Scientist: The starting design is an antibody Fv against a SpoVG family protein from unclassified Hydrogenobaculum.

Target: MNVYIEKFYSFEVDYRNYRVLGYVDVKLENAVRLKYIKVLQNKLDNSVFLQMPTCKDSKKPFFELLDQNITEYIKQNVLKMLSENL

Starting design: VH: QVQLVESGGGVVQPGRSLRLSCAASGFTFSKADMHWVRQAPGKGLEWVAVITRNGEFKSYIESVKGRFTISRDNSKNTLYLQMNSLRVEDTAVYYCALDYEGSDEDSFNWGQGTLVTVSS VL: DVVMTQSPLSLAVTLGQPASISCRSTQSLVDIDGETYLNWFQQRPGQSPRRLIYKASKRASGVPDRFSGSESGTDFTLKISRVEAEDVGLYYCMQEFQSPFTFGQGTKVEIK

Backbone model:
């Protein structure tokens, strides 16, 4: 599957256990644009994880990434972008 | 027995610096997040800063950002607060506190506090 | 910032009677792990604070079972089922969900 990272919006919010690093937009197969995927960092082990945008009322995600390779690709590219901006 | 002992408080003029220390014993220091909390005379509690157990994440109240630096030395079981450009409104008793959550125990323990007075 | 509002600010209670202190948050304190990051602290006269309740409803080690905490949405309550002389002092709620962490104004509990 062809995954393209279109934009990363840097935006930091500190929680007790996590830090929000920002949001990312991705394009899949040159056909679907997924917007505002949240990028978080766990404060215990520094690992990065993704949270899909959620419905305000139910807190349920609007969509899910079923293929972990897509998730991992996005994470690795965001981490690379963050290290280059230091 | 958990023990936290703050030191380094005193009377200083506005614009000067102080360094507070908190010596810790009776628990595994490197497993606890550490906080500074202050209480101005006759006022309530105000959280000042936190540093995570590995020292990698720090957060502060807005009024002290750029002036105060929280740090820790896990090899010496010591928490620090470097306070620069002190203002009269920083006058307070400063407490260090540990924040530990584990499967067999949880703790949020406070030291006895050290008084910082900023006046001309 | 998350604002914590306590009510009442002062409370006079007869020994052996119940006491209740309220705390309201301007936003949810429930984290991704499903836990609610709300603490209750007690500060006896002339002493450092100590934690009574963590995660809204869990009693800290060594805290008597007459103390209990509850939550309903963004409203939090500390209850003392039967007030004893040693319960005199200041009580604070504190959110530990989002930086900067914040305390309520405090509630002074006295024996009348």
């Amino acid at each position: 599957m062809n995954v393209y990272i279109e934009k990363f919006y840097s935006f930091e919010v500190d929680y007790r256990n996590y830090r929000v690093l920002g949001y990312v937009d991705v394009k899949l197969e040159n056909a679907v644009r997924l917007k505002y995927i949240k990028v978080l960092q766990n404060k215990l082990d520094n690992s990065v994880f993704l949270q899909m945008p959620t419905c305000k009322d139910s807190k349920k995600p609007f969509f899910e990434l079923l293929d972990q390779n897509i998730t991992e690709y996005i994470k690795q590219n965001v981490l690379k972008m963050l290290s280059e901006n230091l | 027995q958990v023990q936290l002992v703050e030191s380094g408080g005193g009377v200083v003029q506005p614009g000067r610096s102080l360094r507070l220390s908190c010596a810790a014993s009776g628990f595994t220091f490197s497993k606890a997040d550490m906080h500074w909390v202050r209480q101005a005379p006759g006022k309530g509690l105000e959280w000042v800063a936190v540093i995570t157990r590995n020292g990698e994440f720090k957060s502060y109240i807005e009024s002290v950002k750029g002036r105060f630096t929280i740090s820790r030395d896990n090899s010496k079981n010591t928490l620090y607060l470097q306070m620069n450009s002190l203002r009269v409104e920083d006058t307070a008793v400063y407490y260090c506190a540990l924040d530990y959550e584990g499967s067999d125990e949880d703790s949020f323990n406070w030291g006895q506090g050290t008084l910082v007075t900023v006046s001309s | 910032d998350v604002v914590m509002t306590q009510s009442p600010l002062s409370l006079a209670v007869t020994l052996g009677q119940p006491a209740s202190i309220s705390c309201r948050s301007t936003q949810s304190l429930v984290d991704i792990d499903g836990e609610t990051y709300l603490n209750w602290f007690q500060q006896r006269p002339g002493q450092s604070p100590r934690r009574l309740i963590y995660k809204a409803s869990k009693r800290a080690s060594g805290v008597p079972d007459r103390f209990s905490g509850s939550e309903s949405g963004t409203d939090f309550t500390l209850k003392i089922s039967r007030v004893e002389a040693e319960d005199v002092g200041l009580y604070y709620c504190m959110q530990e969900f989002q930086s900067p962490f914040t305390f309520g104004q405090g509630t002074k509990v006295e024996i009348k």

How does it sit?

Colleague: All structures and binding outcomes here are model predictions, not assay measurements. Numbering is sequential along each chain, with H: marking heavy and L: light. Target Arg16 forms salt bridges with H:Asp99, H:Glu101 and L:Glu96, and lies against L:Tyr37 and L:Phe101. CDR-L3 runs along target Val13 to Arg16, CDR-L1 meets Asn17 and Tyr18, and CDR-H2 reaches Lys43, Leu44 and Asn46.

Scientist: What does L:S99I do in CDR-L3?

Colleague: It ranks worse. Isoleucine keeps serine's backbone hydrogen bond to target Asp14 and adds contact with Tyr15, while H:Asn54 gains a bond to the Leu44 backbone. These gains don't explain the drop.

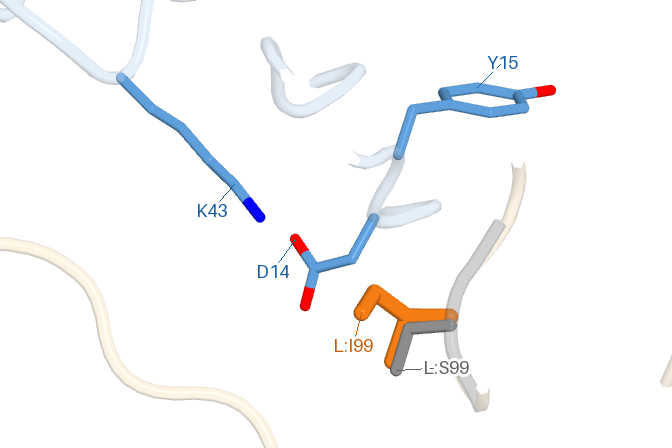
L:S99I near target Asp14, Tyr15 and Lys43, with the old side chain gray, the new one orange and target residues blue. Here and below, any dashes link polar atoms that lie close in one sampled model; the discussion ignores those that don't recur across predictions.

Scientist: And H:R53N+H:F57R in CDR-H2?

Colleague: Predicted affinity falls sharply, and no reliable pose emerges. In the parent sequence, H:Arg53 touches target Leu44, and H:Phe57 rests against Arg19, Gln41 and Lys43. Arginine there might be repelled, but either mutation could be responsible.

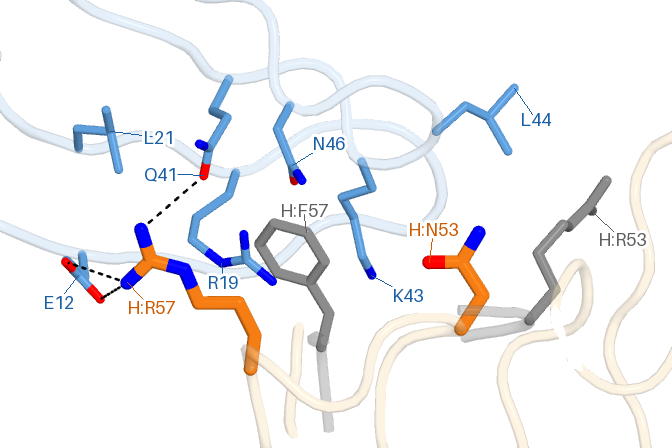
H:R53N+H:F57R near target Arg19, Lys43 and Leu44.

Scientist: What about H:F57Y alone?

Colleague: It ranks far lower, with the placement uncertain. Tyrosine adds only a hydroxyl, so the space by target Arg19 and Lys43 may not accommodate a longer residue.

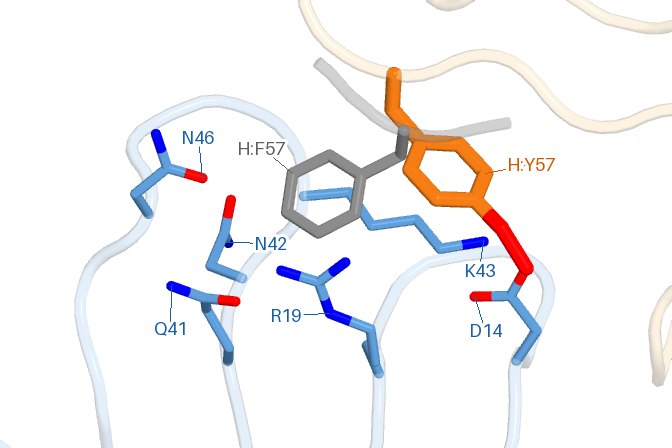
H:F57Y near target Arg19, Gln41 and Lys43.

Scientist: And combined, as H:F57Y+L:S99D?

Colleague: The calculation disfavors the pair and settles on no dependable pose. Aspartate could put negative charge beside target Asp14, though the tyrosine already disrupts the prediction by itself.

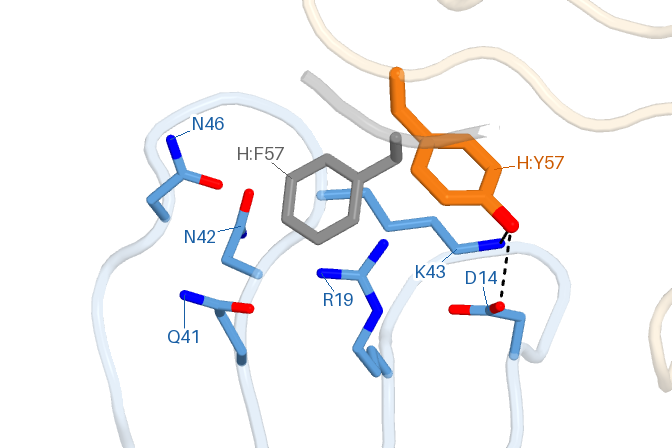
H:F57Y, from H:F57Y+L:S99D, near target Arg19 and Lys43.

Scientist: How does L:I32L+L:E96D fare?

Colleague: It ranks better and becomes the parent sequence. In CDR-L1, leucine keeps isoleucine's contacts with target Tyr18 and Phe49; in CDR-L3, the shorter acid keeps the Arg16 salt bridge. With the same partners, a subtler fit may be the reason, and neither mutation can take the credit alone.

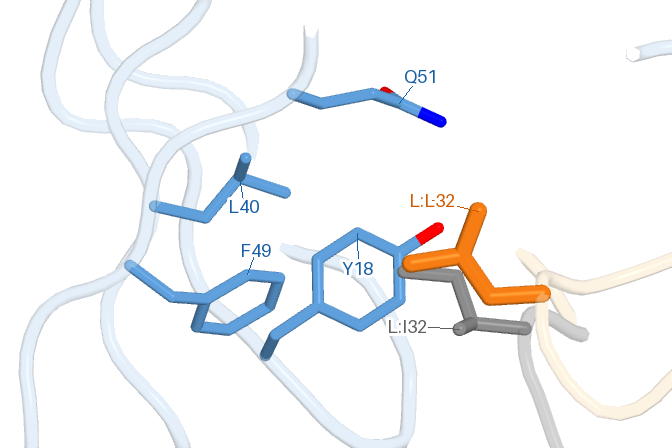
L:I32L near target Tyr18, Phe49 and Gln51.

Scientist: What happens with L:S99P?

Colleague: Predicted affinity falls. Proline touches target Asp14 and Tyr15, but it has no amide hydrogen to donate, and the backbone bond to Asp14 disappears. H:Ser59 loses its bond to Asp14 too. Those losses plausibly outweigh the added contact.

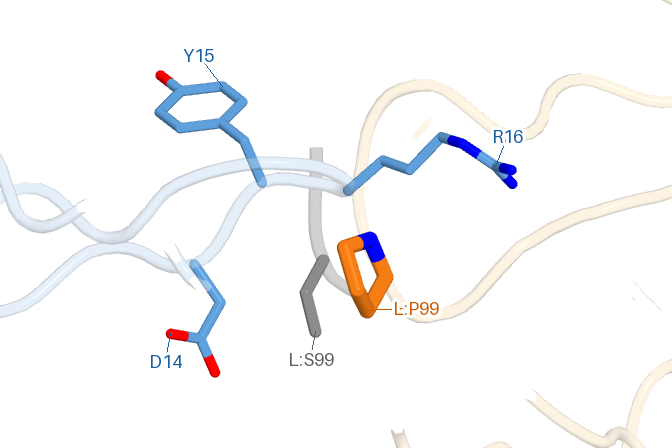
L:S99P near target Asp14, Tyr15 and Arg16.

Scientist: And H:S59R+H:D99E?

Colleague: This step ranks much worse and leaves the pose unresolved. It lengthens both the CDR-H2 residue bonded to target Asp14 and the CDR-H3 acid paired with Arg16. The charges look complementary, so crowding at either site is one possibility.

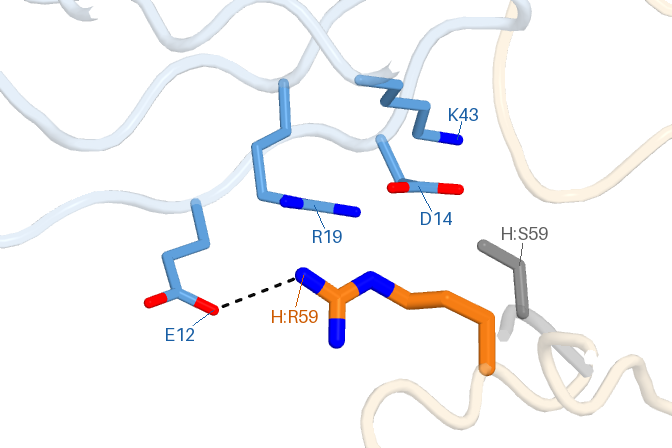
H:S59R near target Asp14, Arg19 and Lys43.

Scientist: What does H:S59G do?

Colleague: It ranks lower. Removing the hydroxyl removes the hydrogen bond to target Asp14, and H:Phe57 slips away from Gln41. Serine seems to provide a useful small polar contact in this parent sequence.

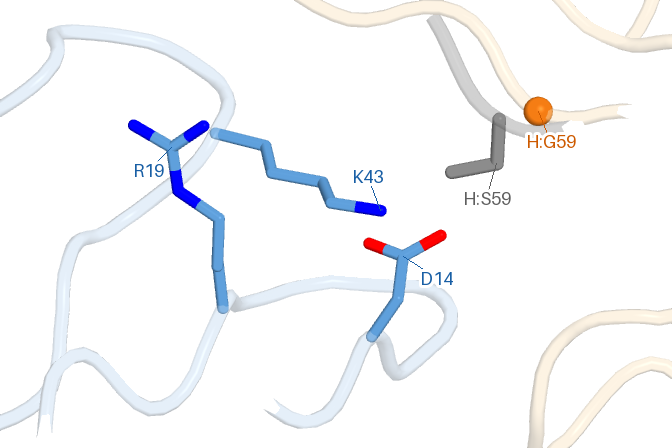
H:S59G near target Asp14, Arg19 and Lys43.

Scientist: How about H:F57Q+H:D99E?

Colleague: It is strongly disfavored, with no trustworthy arrangement of the complex. The ring, which by now also touches target Asn46, is gone, and Arg16's partner is longer. Both steps containing H:D99E do badly, but neither isolates it.

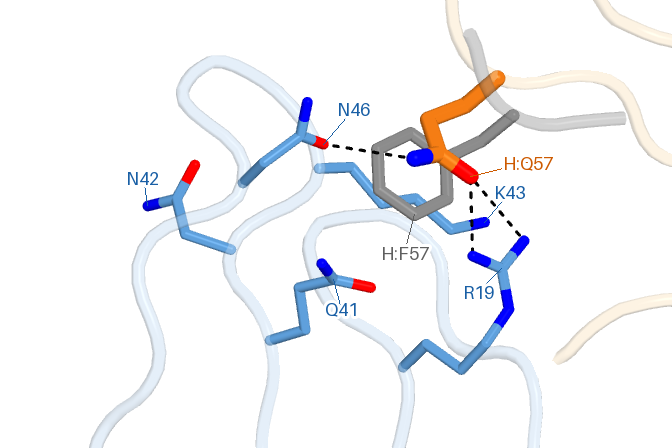
H:F57Q near target Arg19, Gln41, Lys43 and Asn46.

Scientist: And H:D99R+L:D96G?

Colleague: Predicted affinity drops steeply, and the model cannot place the binder reliably. Both aspartates form salt bridges with target Arg16 in the parent sequence. Removing one and reversing the other's charge probably makes that site hostile to arginine.

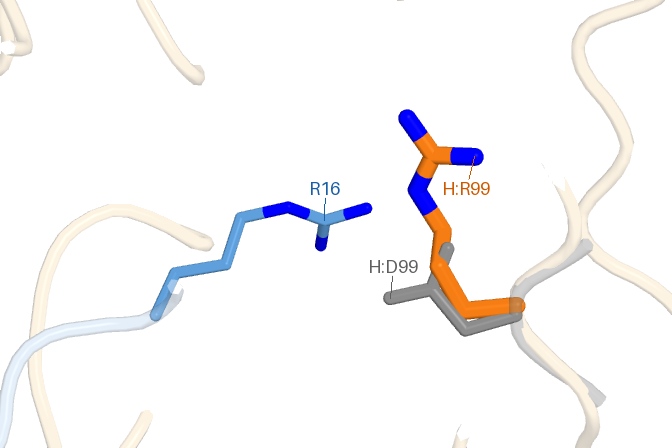
H:D99R near target Arg16, with the variant laid onto the earlier design's pose.

Scientist: What comes of H:F57V+H:S59L?

Colleague: A far lower rank, again without a settled pose. Valine may not reach the target surface the ring covers, and leucine cannot replace serine's hydrogen bond to target Asp14. Their effects can't be separated.

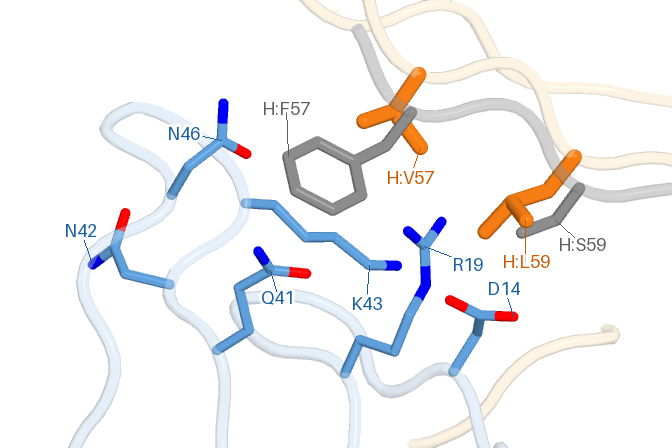
H:F57V+H:S59L near target Asp14, Arg19 and Lys43.

Scientist: And L:S99K?

Colleague: It ranks far worse, and the binding geometry is uncertain. Lysine might seem a natural partner for target Asp14, which serine touches, but Arg16 and Lys43 are nearby, so a long cation may fit poorly.

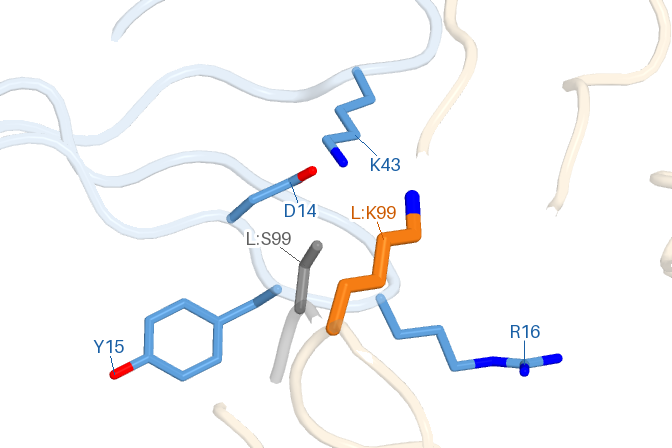
L:S99K near target Asp14, Arg16 and Lys43.

Scientist: What does H:F57N do?

Colleague: The ranking is about unchanged, and the parent sequence stays. Asparagine trades the ring's broad contact for hydrogen bonds to target Arg19 and the Lys43 backbone, while L:Tyr37 loses its bond to Asn17. The exchanges appear to balance, so a ring isn't essential here.

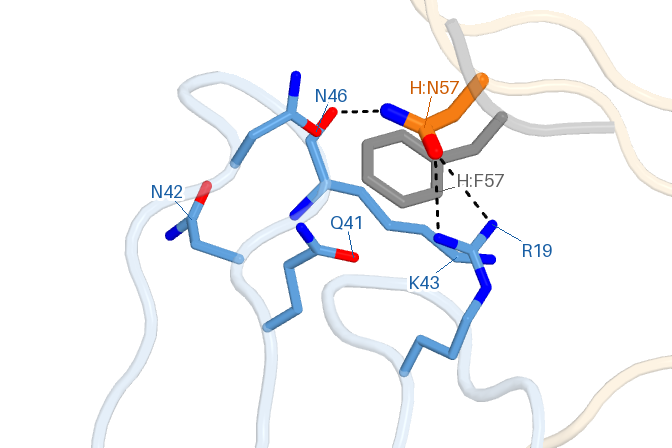
H:F57N near target Arg19, Gln41 and Lys43.

Scientist: How about H:E56I+L:S28D?

Colleague: Predicted affinity rises, and both mutations carry forward. In CDR-L1, serine only grazes target Lys59, whereas aspartate forms a salt bridge with it. In CDR-H2, isoleucine gives up glutamate's hydrogen bond to Asn46 and merely brushes that region. H:Thr52 gains target Leu44, H:Phe57 trades Gln41 for Asp14, and L:Leu32 trades Phe49 for Gln51. The salt bridge is a plausible cause, but it isn't tested separately.

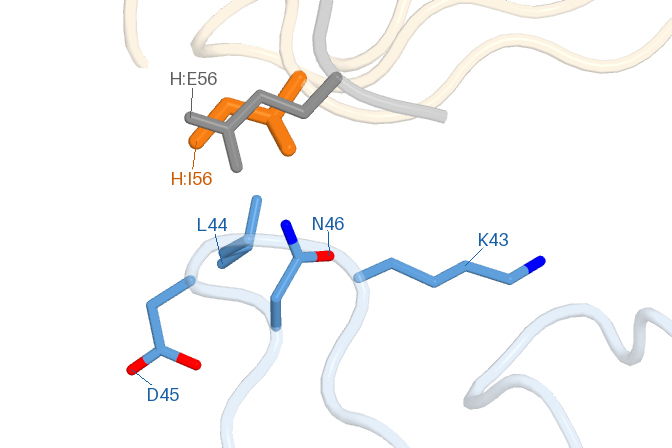
H:E56I near target Lys43, Leu44, Asp45 and Asn46.

Scientist: And L:S99T?

Colleague: The calculation disfavors it. Threonine keeps the backbone bond to target Asp14, and a further hydrogen bond to that backbone replaces serine's close packing. The contacts offer no clear explanation.

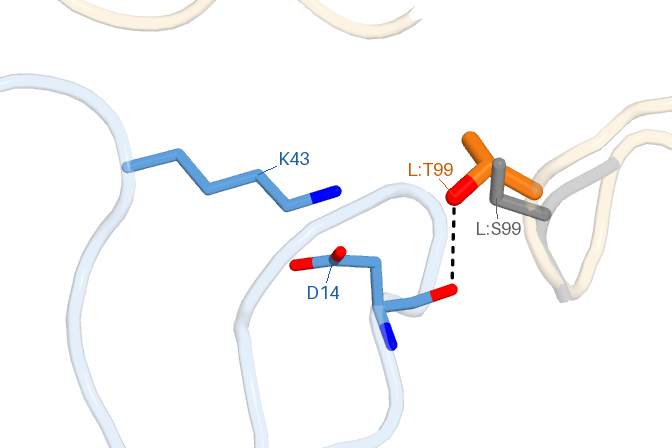
L:S99T near target Asp14 and Lys43.

Scientist: What does L:S99I do in the current parent sequence?

Colleague: It ranks higher and is kept. As before, isoleucine preserves the backbone bond to target Asp14 and adds contact with Tyr15, whose ring suits a nonpolar neighbor. Yet the same mutation ranks worse in the starting design, so its value apparently depends on the intervening mutations, in a way its own contacts don't reveal.

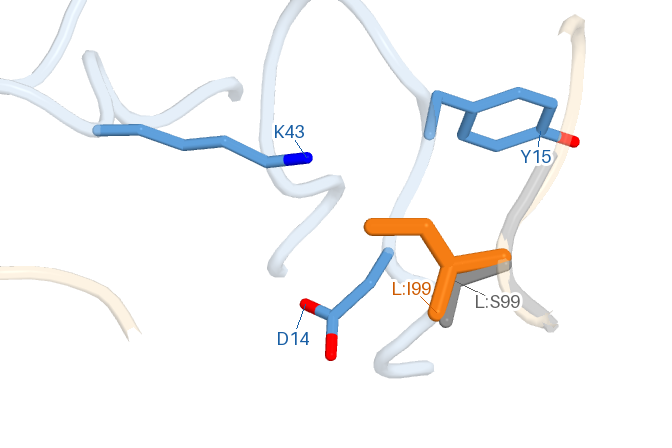
L:S99I near target Asp14, Tyr15 and Lys43.

Scientist: And L:Y37R+L:F101L?

Colleague: It ranks much lower. Both original rings, in CDR-L1 and CDR-L3, flank target Arg16. The new arginine brings like charge close to it and lacks tyrosine's bond to Asn17, while leucine makes no lasting contact. L:Asp31 also loses hold of target Asn17 and Tyr18. Repulsion and lost aromatic packing may both contribute.

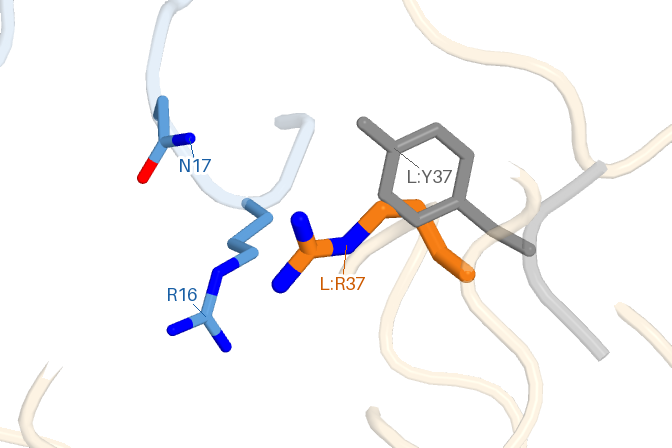
L:Y37R near target Arg16 and Asn17.

Scientist: Which design comes out best overall?

Colleague: The one carrying H:E56I+L:S28D+L:I32L+L:E96D+L:S99I. It ranks far better than the start, and its interface is predicted with confidence.

Final design: VH: QVQLVESGGGVVQPGRSLRLSCAASGFTFSKADMHWVRQAPGKGLEWVAVITRNGIFKSYIESVKGRFTISRDNSKNTLYLQMNSLRVEDTAVYYCALDYEGSDEDSFNWGQGTLVTVSS VL: DVVMTQSPLSLAVTLGQPASISCRSTQDLVDLDGETYLNWFQQRPGQSPRRLIYKASKRASGVPDRFSGSESGTDFTLKISRVEAEDVGLYYCMQDFQIPFTFGQGTKVEIK

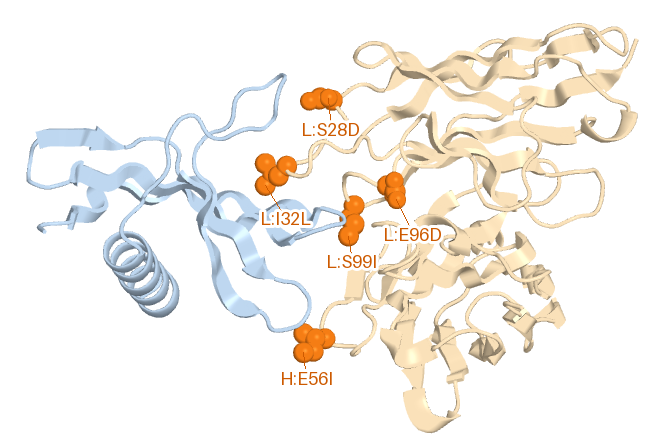
The whole final complex, with the target pale blue, the binder pale orange and side chains that differ from the start as orange spheres.

Scientist: So what does this target want from a binder?

Colleague: The predictions favor surrounding target Arg16 with short acids at H:Asp99 and L:Asp96 and rings at L:Tyr37 and L:Phe101. CDR-L3 should keep its backbone bonds to target Asp14 and Arg16, with L:Ile99 against Tyr15 helping only in the later background. In CDR-L1, the favored design has L:Asp28 pairing with target Lys59, L:Asp31 bonding to Asn17 and Tyr18, and nonpolar L:Leu32 against Tyr18 and Gln51. CDR-H2 holds target Leu44 through H:Thr52, H:Arg53 and H:Asn54, and meets Lys43 through H:Phe57, where asparagine does about as well in an earlier parent sequence.

The calculation disfavors positive charge or lost acids and rings around target Arg16, tyrosine at H:57, glycine at H:59, and proline, lysine or threonine at L:99. Bulky residues at H:59 and glutamate at H:99 also look risky, though they appear only in paired mutations.